Student: The target is a putative HhH-GPD family protein from Actinoplanes: MTFSLPIPAEANALLDRDPLAVLLGLVLDQQITMEKAFTSPLVLAQRLGHEPTATELADFDPEALLEIFATPPALHRFPKAMATRVQEVCRVIADQYDGDVAALWRDVPTGAELYRRIFALPGFGKQKAQIYVALLGKQAGVAPAGWREAAGGYGEAGAYRSVADIVDDESLAKVREYKKAVKAAAKAAKA

The starting binder is a 63-residue minibinder: QPYDYELYRKLSRREQRRLFRAFRKHLRKLRQQGGRLNAESVRQAFNEFFRRFLRKLEREQQQ

Predicted starting complex, target first:
């Protein structure tokens, strides 16, 4: 993977080498900035004193993990809910994928199957699952047959709709404009 | 200082589960004894606990 998010270089480097860090960033990417969500896995590792495994997080003492998430500056706006969700997701990885996040896509025959596996993760709705499929295809070279269709509009080449499309300051600005437009349209529809 | 992160990553899945189940029990004991539980104290407790865990594994492999 090759991440160029507007976050510290060490945080991007962790995302490049650690599929679990990417997965955690996607879990945390709600109700906070994308930058904070994708920086928090590095801060978690710093607080633990090592880069964690899915097995470690799944089996971690819930109260201790909450304290790690909630220590200022907190890893998320809602540290208890997010620490719980992280453990739930890591439990699936530990139990169903032998503790290896890359097993989600290893030898996967189609994008539809990849999407189905991701959609089954706790807290992954349609949008987040499509973004993860797009991220894997666009930035990790994980391109099983039909992956662009499985990612919906997020899989479109040359689009600027999600973290999957961010590779520099220009693409970041375009993704932010898209998100602002979608949010404005949703607000107008409710009015 | 934690022991080598590479030694941690070389533990089997079963050994990791054993480590963290035992560490979870250890943290419960520390809380019951009034110990502070924050990011720093958890990290320090893990480093010390992991060191003891590795010594225990070595003894078991030599028997």
């Amino acid at each position: 993977m090759t991440f160029s998010l507007p976050i510290p270089a060490e945080a991007n480097a962790l995302l490049d080498r650690d599929p679990l860090a990417v997965l955690l960033g996607l879990v945390l990417d709600q109700q906070i900035t994308m930058e904070k969500a994708f920086t928090s896995p590095l801060v978690l590792a710093q607080r633990l004193g090592h880069e964690p495994t899915a097995t470690e997080l799944a089996d971690f003492d819930p109260e201790a993990l909450l304290e790690i998430f909630a220590t200022p500056p907190a890893l998320h706006r809602f540290p208890k809910a997010m620490a719980t969700r992280v453990q739930e997701v890591c439990r699936v990885i530990a139990d169903q994928y032998d503790g290896d996040v890359a097993a989600l896509w290893r030898d996967v025959p189609t994008g539809a199957e990849l999407y189905r596996r991701i959609f089954a993760l706790p807290g992954f709705g349609k949008q987040k699952a499509q973004i993860y499929v797009a991220l894997l295809g666009k930035q990790a070279g994980v391109a099983p047959a039909g992956w662009r269709e499985a990612a919906g509009g997020y899989g479109e080449a040359g689009a600027y709709r999600s973290v999957a499309d961010i590779v520099d300051d220009e693409s970041l600005a375009k993704v932010r404009e898209y998100k602002k437009a979608v949010k404005a349209a949703a607000k107008a529809a409710k009015a | 200082q934690p022991y080598d992160y590479e030694l941690y990553r070389k533990l089997s899945r079963r050994e990791q589960r054993r480590l963290f189940r035992a560490f979870r029990k250890h943290l419960r004991k520390l809380r019951q004894q009034g110990g502070r539980l924050n990011a720093e104290s958890v990290r320090q407790a893990f480093n010390e606990f992991f060191r003891r865990f590795l010594r225990k594994l070595e003894r078991e492999q030599q028997q």

Where do they meet?

Tutor: Mainly along target residues 46 to 71. Binder Y5, Y8 and F46 surround target H50, while F20, F23 and V42 gather around target F60. Binder R13 and R31 pair with acidic side chains. All structures and binding effects here are computed, with nothing made or measured. Each step tries a replacement on the working design, the best so far.

Student: What's the predicted binding outcome of F20V?

Tutor: A reduction. In helix 2, binder F20 lies against target E56 and F60. Valine reaches both, plus D59, but probably covers them less well than a broad ring.

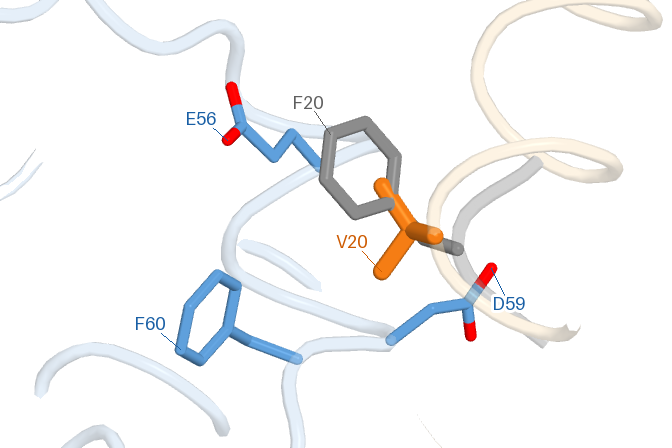
F20V beside target E56, D59 and F60, with the old side chain gray, the new one orange and target residues blue. Only one of the repeated predictions is pictured each time, with dashes for its possible hydrogen bonds; the text goes by what most predictions agree on, which may be fewer bonds.

Student: Is Y8F likely to make the binder stickier?

Tutor: No, likely much less sticky. Binder Y8, in helix 1, touches target H50 and hydrogen-bonds to E56. Phenylalanine lacks the hydroxyl for that bond, but the variant has no reliable pose, so the cause is uncertain.

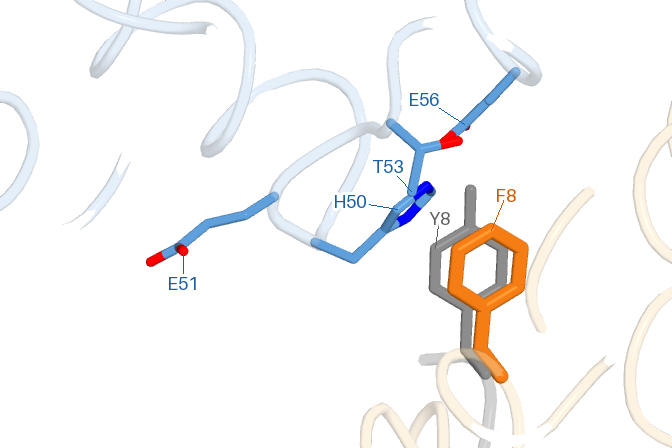
Y8F with target H50, E51, T53 and E56.

Student: Does F20M strengthen binding?

Tutor: No, predicted binding weakens. No dependable pose emerges; perhaps flexible methionine supports target E56 and F60 less firmly than the rigid ring.

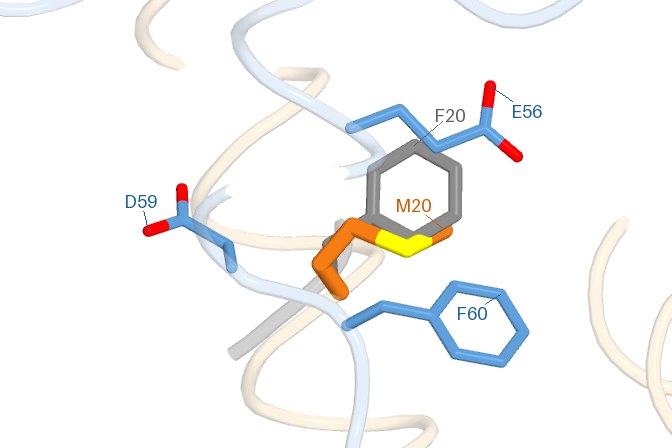
F20M with target E56, D59 and F60.

Student: Is V42M worth pursuing?

Tutor: No, it is expected to bind far worse. Binder V42, in helix 3, nestles among target F60, A64 and I68. Methionine's long, unbranched chain may fit badly there, though its placement is unresolved.

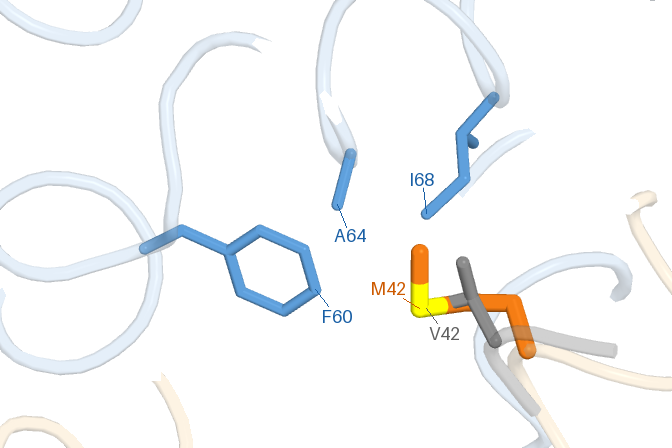
V42M laid onto the earlier design's pose, with target F60, A64 and I68.

Student: Could L37I cost the binder some grip?

Tutor: Yes, the modelled grip loosens sharply. Binder L37 rests on target A64 from a loop. Branching nearer the backbone might disturb that loop, but there is no trustworthy pose to check.

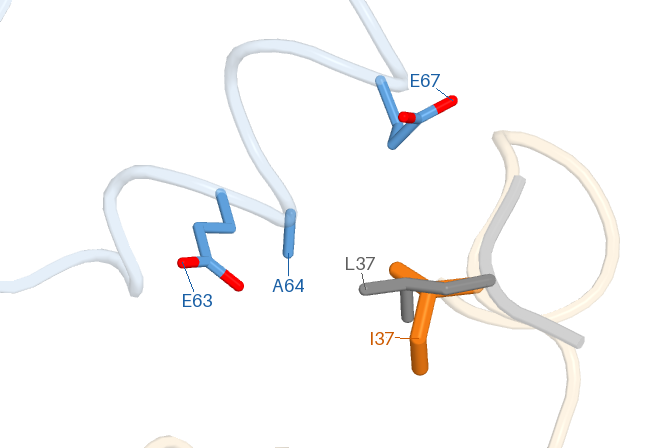
L37I with target E63, A64 and E67.

Student: True or false: with V42I, the binder no longer binds as well as the working design.

Tutor: False; it is predicted to bind far better. Isoleucine keeps target F60, A64 and I68 and adds E67. It plausibly fills spare room while retaining valine's branched shape, which methionine lacks. Elsewhere, binder Y5 and Y8 gain hydrogen bonds, and L37 leaves target A64. V42I enters the working design.

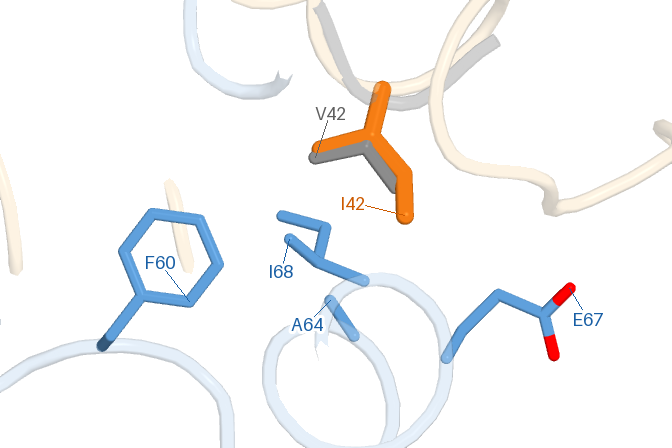
V42I with target F60, A64, E67 and I68.

Student: What's the outcome of F20M on this background?

Tutor: A large predicted reduction. Binder F20 now touches just target E56, whereas methionine also reaches D59 and F60. However, Y5 and Y8 lose their new hydrogen bonds, and Y8 leaves target H50. The ring may help seat the binder as a whole.

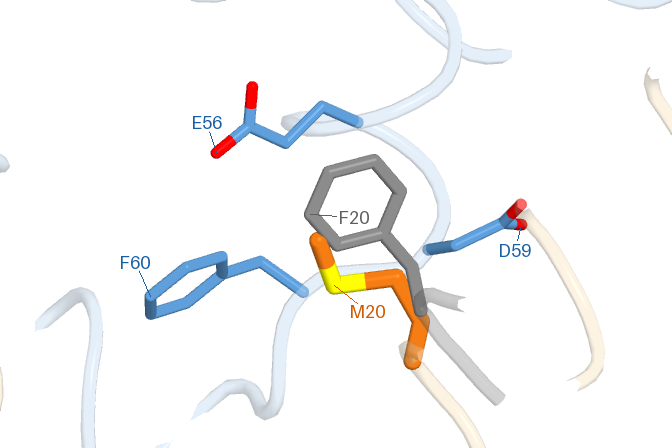
F20M with target E56, D59 and F60.

Student: Is R43K likely to make it stickier?

Tutor: No, likely unchanged. In helix 3, either side chain lies along target L48 and G49, so a long, positively charged chain seems sufficient. R43 stays.

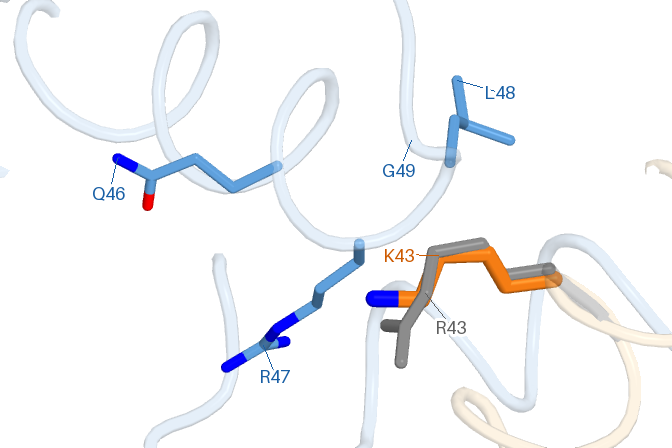
R43K with target Q46, R47, L48 and G49.

Student: Does R24V strengthen binding?

Tutor: No, computed binding gets much weaker. Binder R24 extends from helix 2 across target D61 and P62. Valine lacks both the reach and the charge to complement that acidic patch, a tentative explanation since no convincing pose appears.

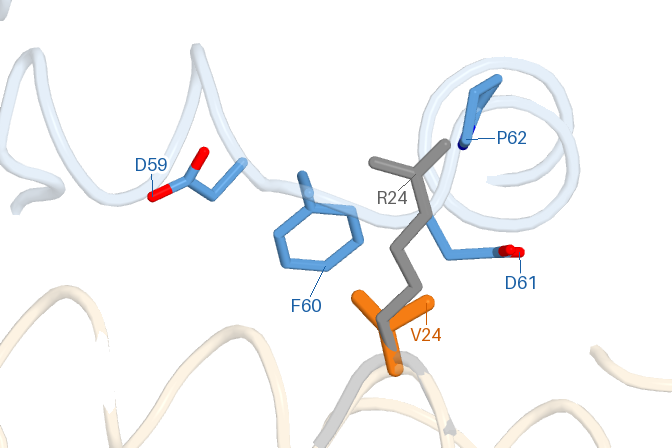
R24V laid onto the earlier design's pose, with target D59, F60, D61 and P62.

Student: Is R17D worth pursuing?

Tutor: No, it is predicted to bind far worse. Binder R17, in helix 2, touches target T55 and forms a salt bridge with D95, despite the like charge of target R91 nearby. Aspartate holds no lasting contact, the pose shifts, and binder Y8 loses target T53. Reversing the charge near D95 is a plausible cause.

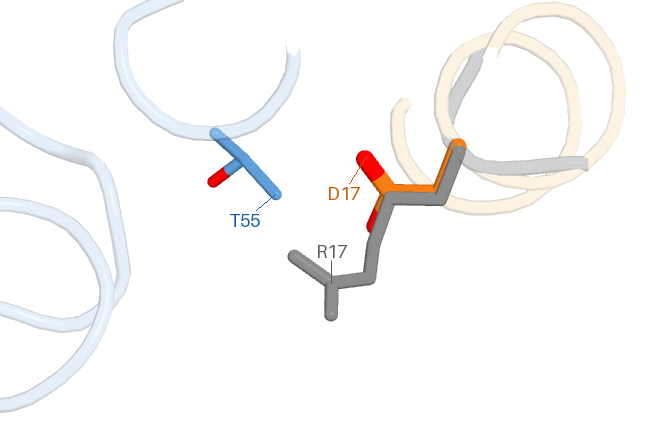
R17D near target T55, with the old binder laid onto the new pose.

Student: Could R13N cost some grip?

Tutor: No, the modelled grip tightens. Binder R13, in helix 2, forms a salt bridge with target D95, touches D98 and hydrogen-bonds to the A94 backbone. Asparagine gives up the bridge, keeps the rest, and adds hydrogen bonds to T55 and D98. Its short amide, both donor and acceptor, seems to suit this polar spot. Binder R17 also gains a bond to the A94 backbone. R13N joins the working design.

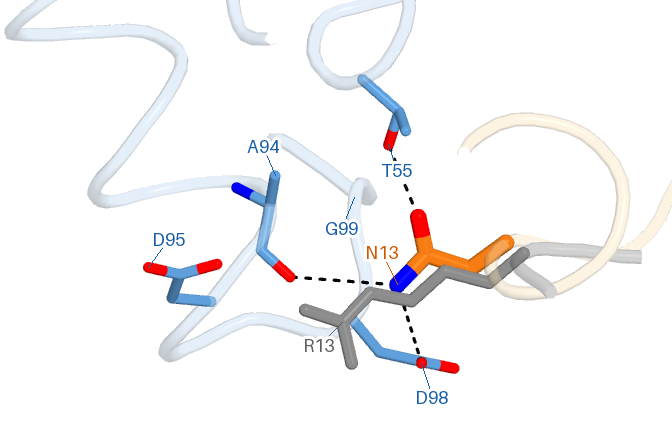
R13N with target T55, A94, D95, D98 and G99.

Student: True or false: with E40A, it no longer binds as well.

Tutor: False; it should bind about as well, by prediction. Neither side chain at this helix 3 position engages the target steadily. Binder R43 gains a hydrogen bond to the target R47 backbone, without evident benefit. E40 stays.

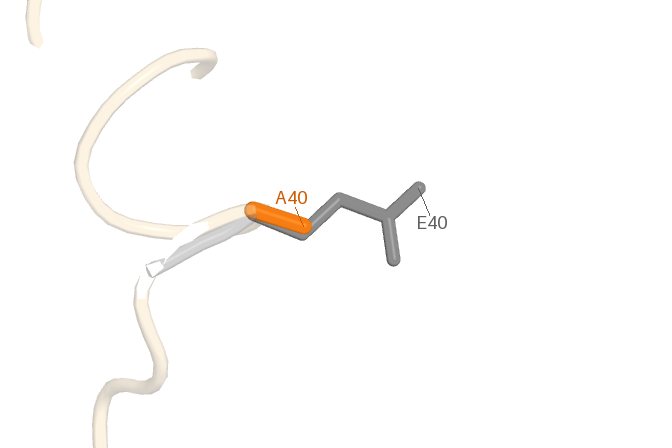
E40A, with no target residue close enough to be drawn.

Student: What's the binding outcome of A39I?

Tutor: No meaningful predicted shift. Binder A39, in helix 3, touches target I68, and the larger isoleucine also reaches R47 and T71. Losses elsewhere, including binder Y5 against target H50, may offset the gains. A39 stays.

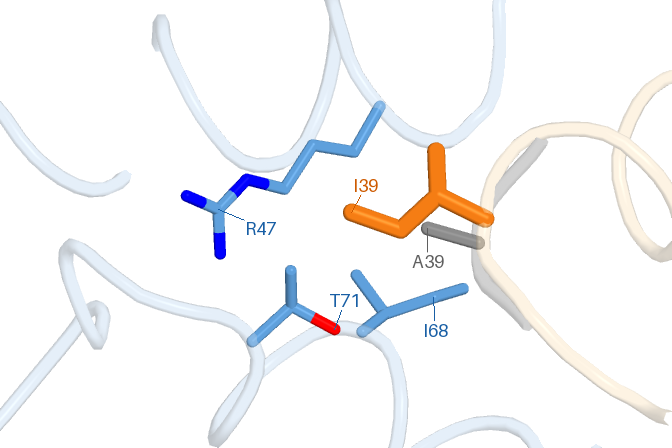
A39I with target R47, I68 and T71.

Student: Is Y8F likely to make the current working design stickier?

Tutor: No, likely unchanged. The ring still lies against target H50 and T53, although hydrogen bonds to E56 and the T53 backbone disappear. Perhaps I42 and N13 make the interface more forgiving than at the start, but neither can be singled out. Y8 stays.

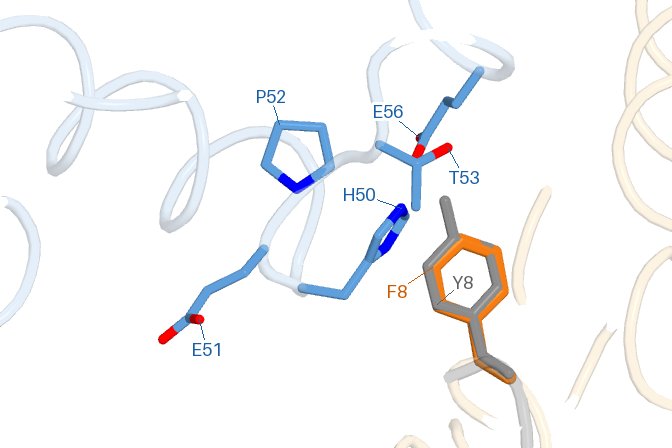
Y8F with target H50, E51, P52, T53 and E56.

Student: Does Y5K strengthen binding?

Tutor: No, predicted binding stays about the same. Binder Y5, in helix 1, touches target H50 and hydrogen-bonds to E51. Lysine maintains neither contact, but binder Y3 now meets H50, possibly compensating. Y5 stays.

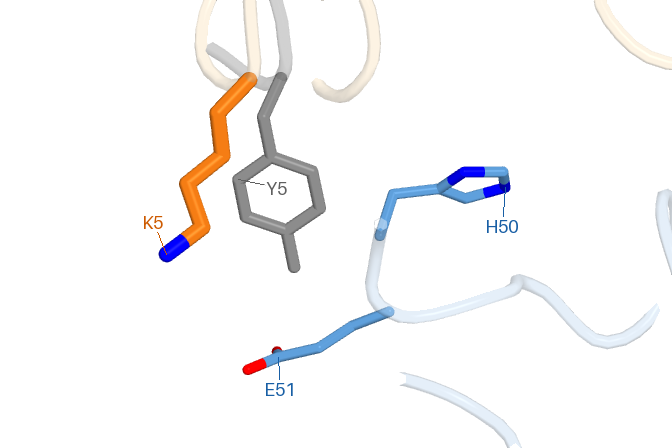
Y5K with target H50 and E51.

Student: Which design is best overall?

Tutor: V42I+R13N, which has a confidently modelled interface and is predicted to bind far better than the start: QPYDYELYRKLSNREQRRLFRAFRKHLRKLRQQGGRLNAESIRQAFNEFFRRFLRKLEREQQQ

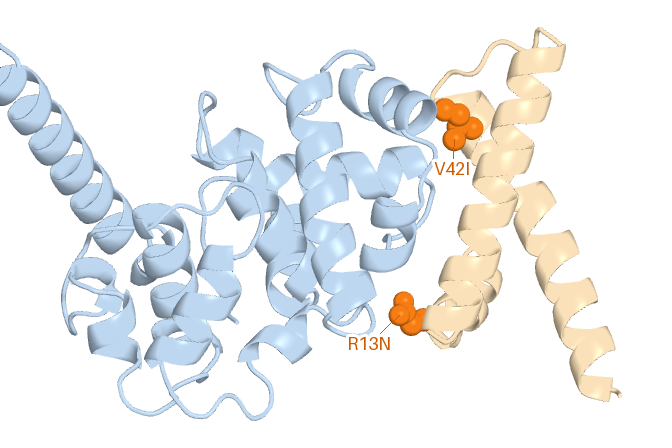
The final complex, with the target pale blue, the binder pale orange and side chains differing from the start as orange spheres.

Student: So what does this target want from a binder?

Tutor: The predictions favor branched, hydrophobic isoleucine at binder position 42, against target F60, A64 and I68, and a small amide at 13, bonding to T55, A94 and D98. They favor keeping phenylalanine at 20 over target E56, leucine in the loop at 37, and arginines at 17 and 24, facing D95 and D61. Aromatic rings cover target H50, though the Y8 hydroxyl's value depends on the background. Positions 5, 39, 40 and 43 tolerate the replacements tried.

They argue against methionine at 20 or 42, valine at 20 or 24, isoleucine at 37 and aspartate at 17. Touching more of the target is not enough by itself, as positions 20 and 39 show.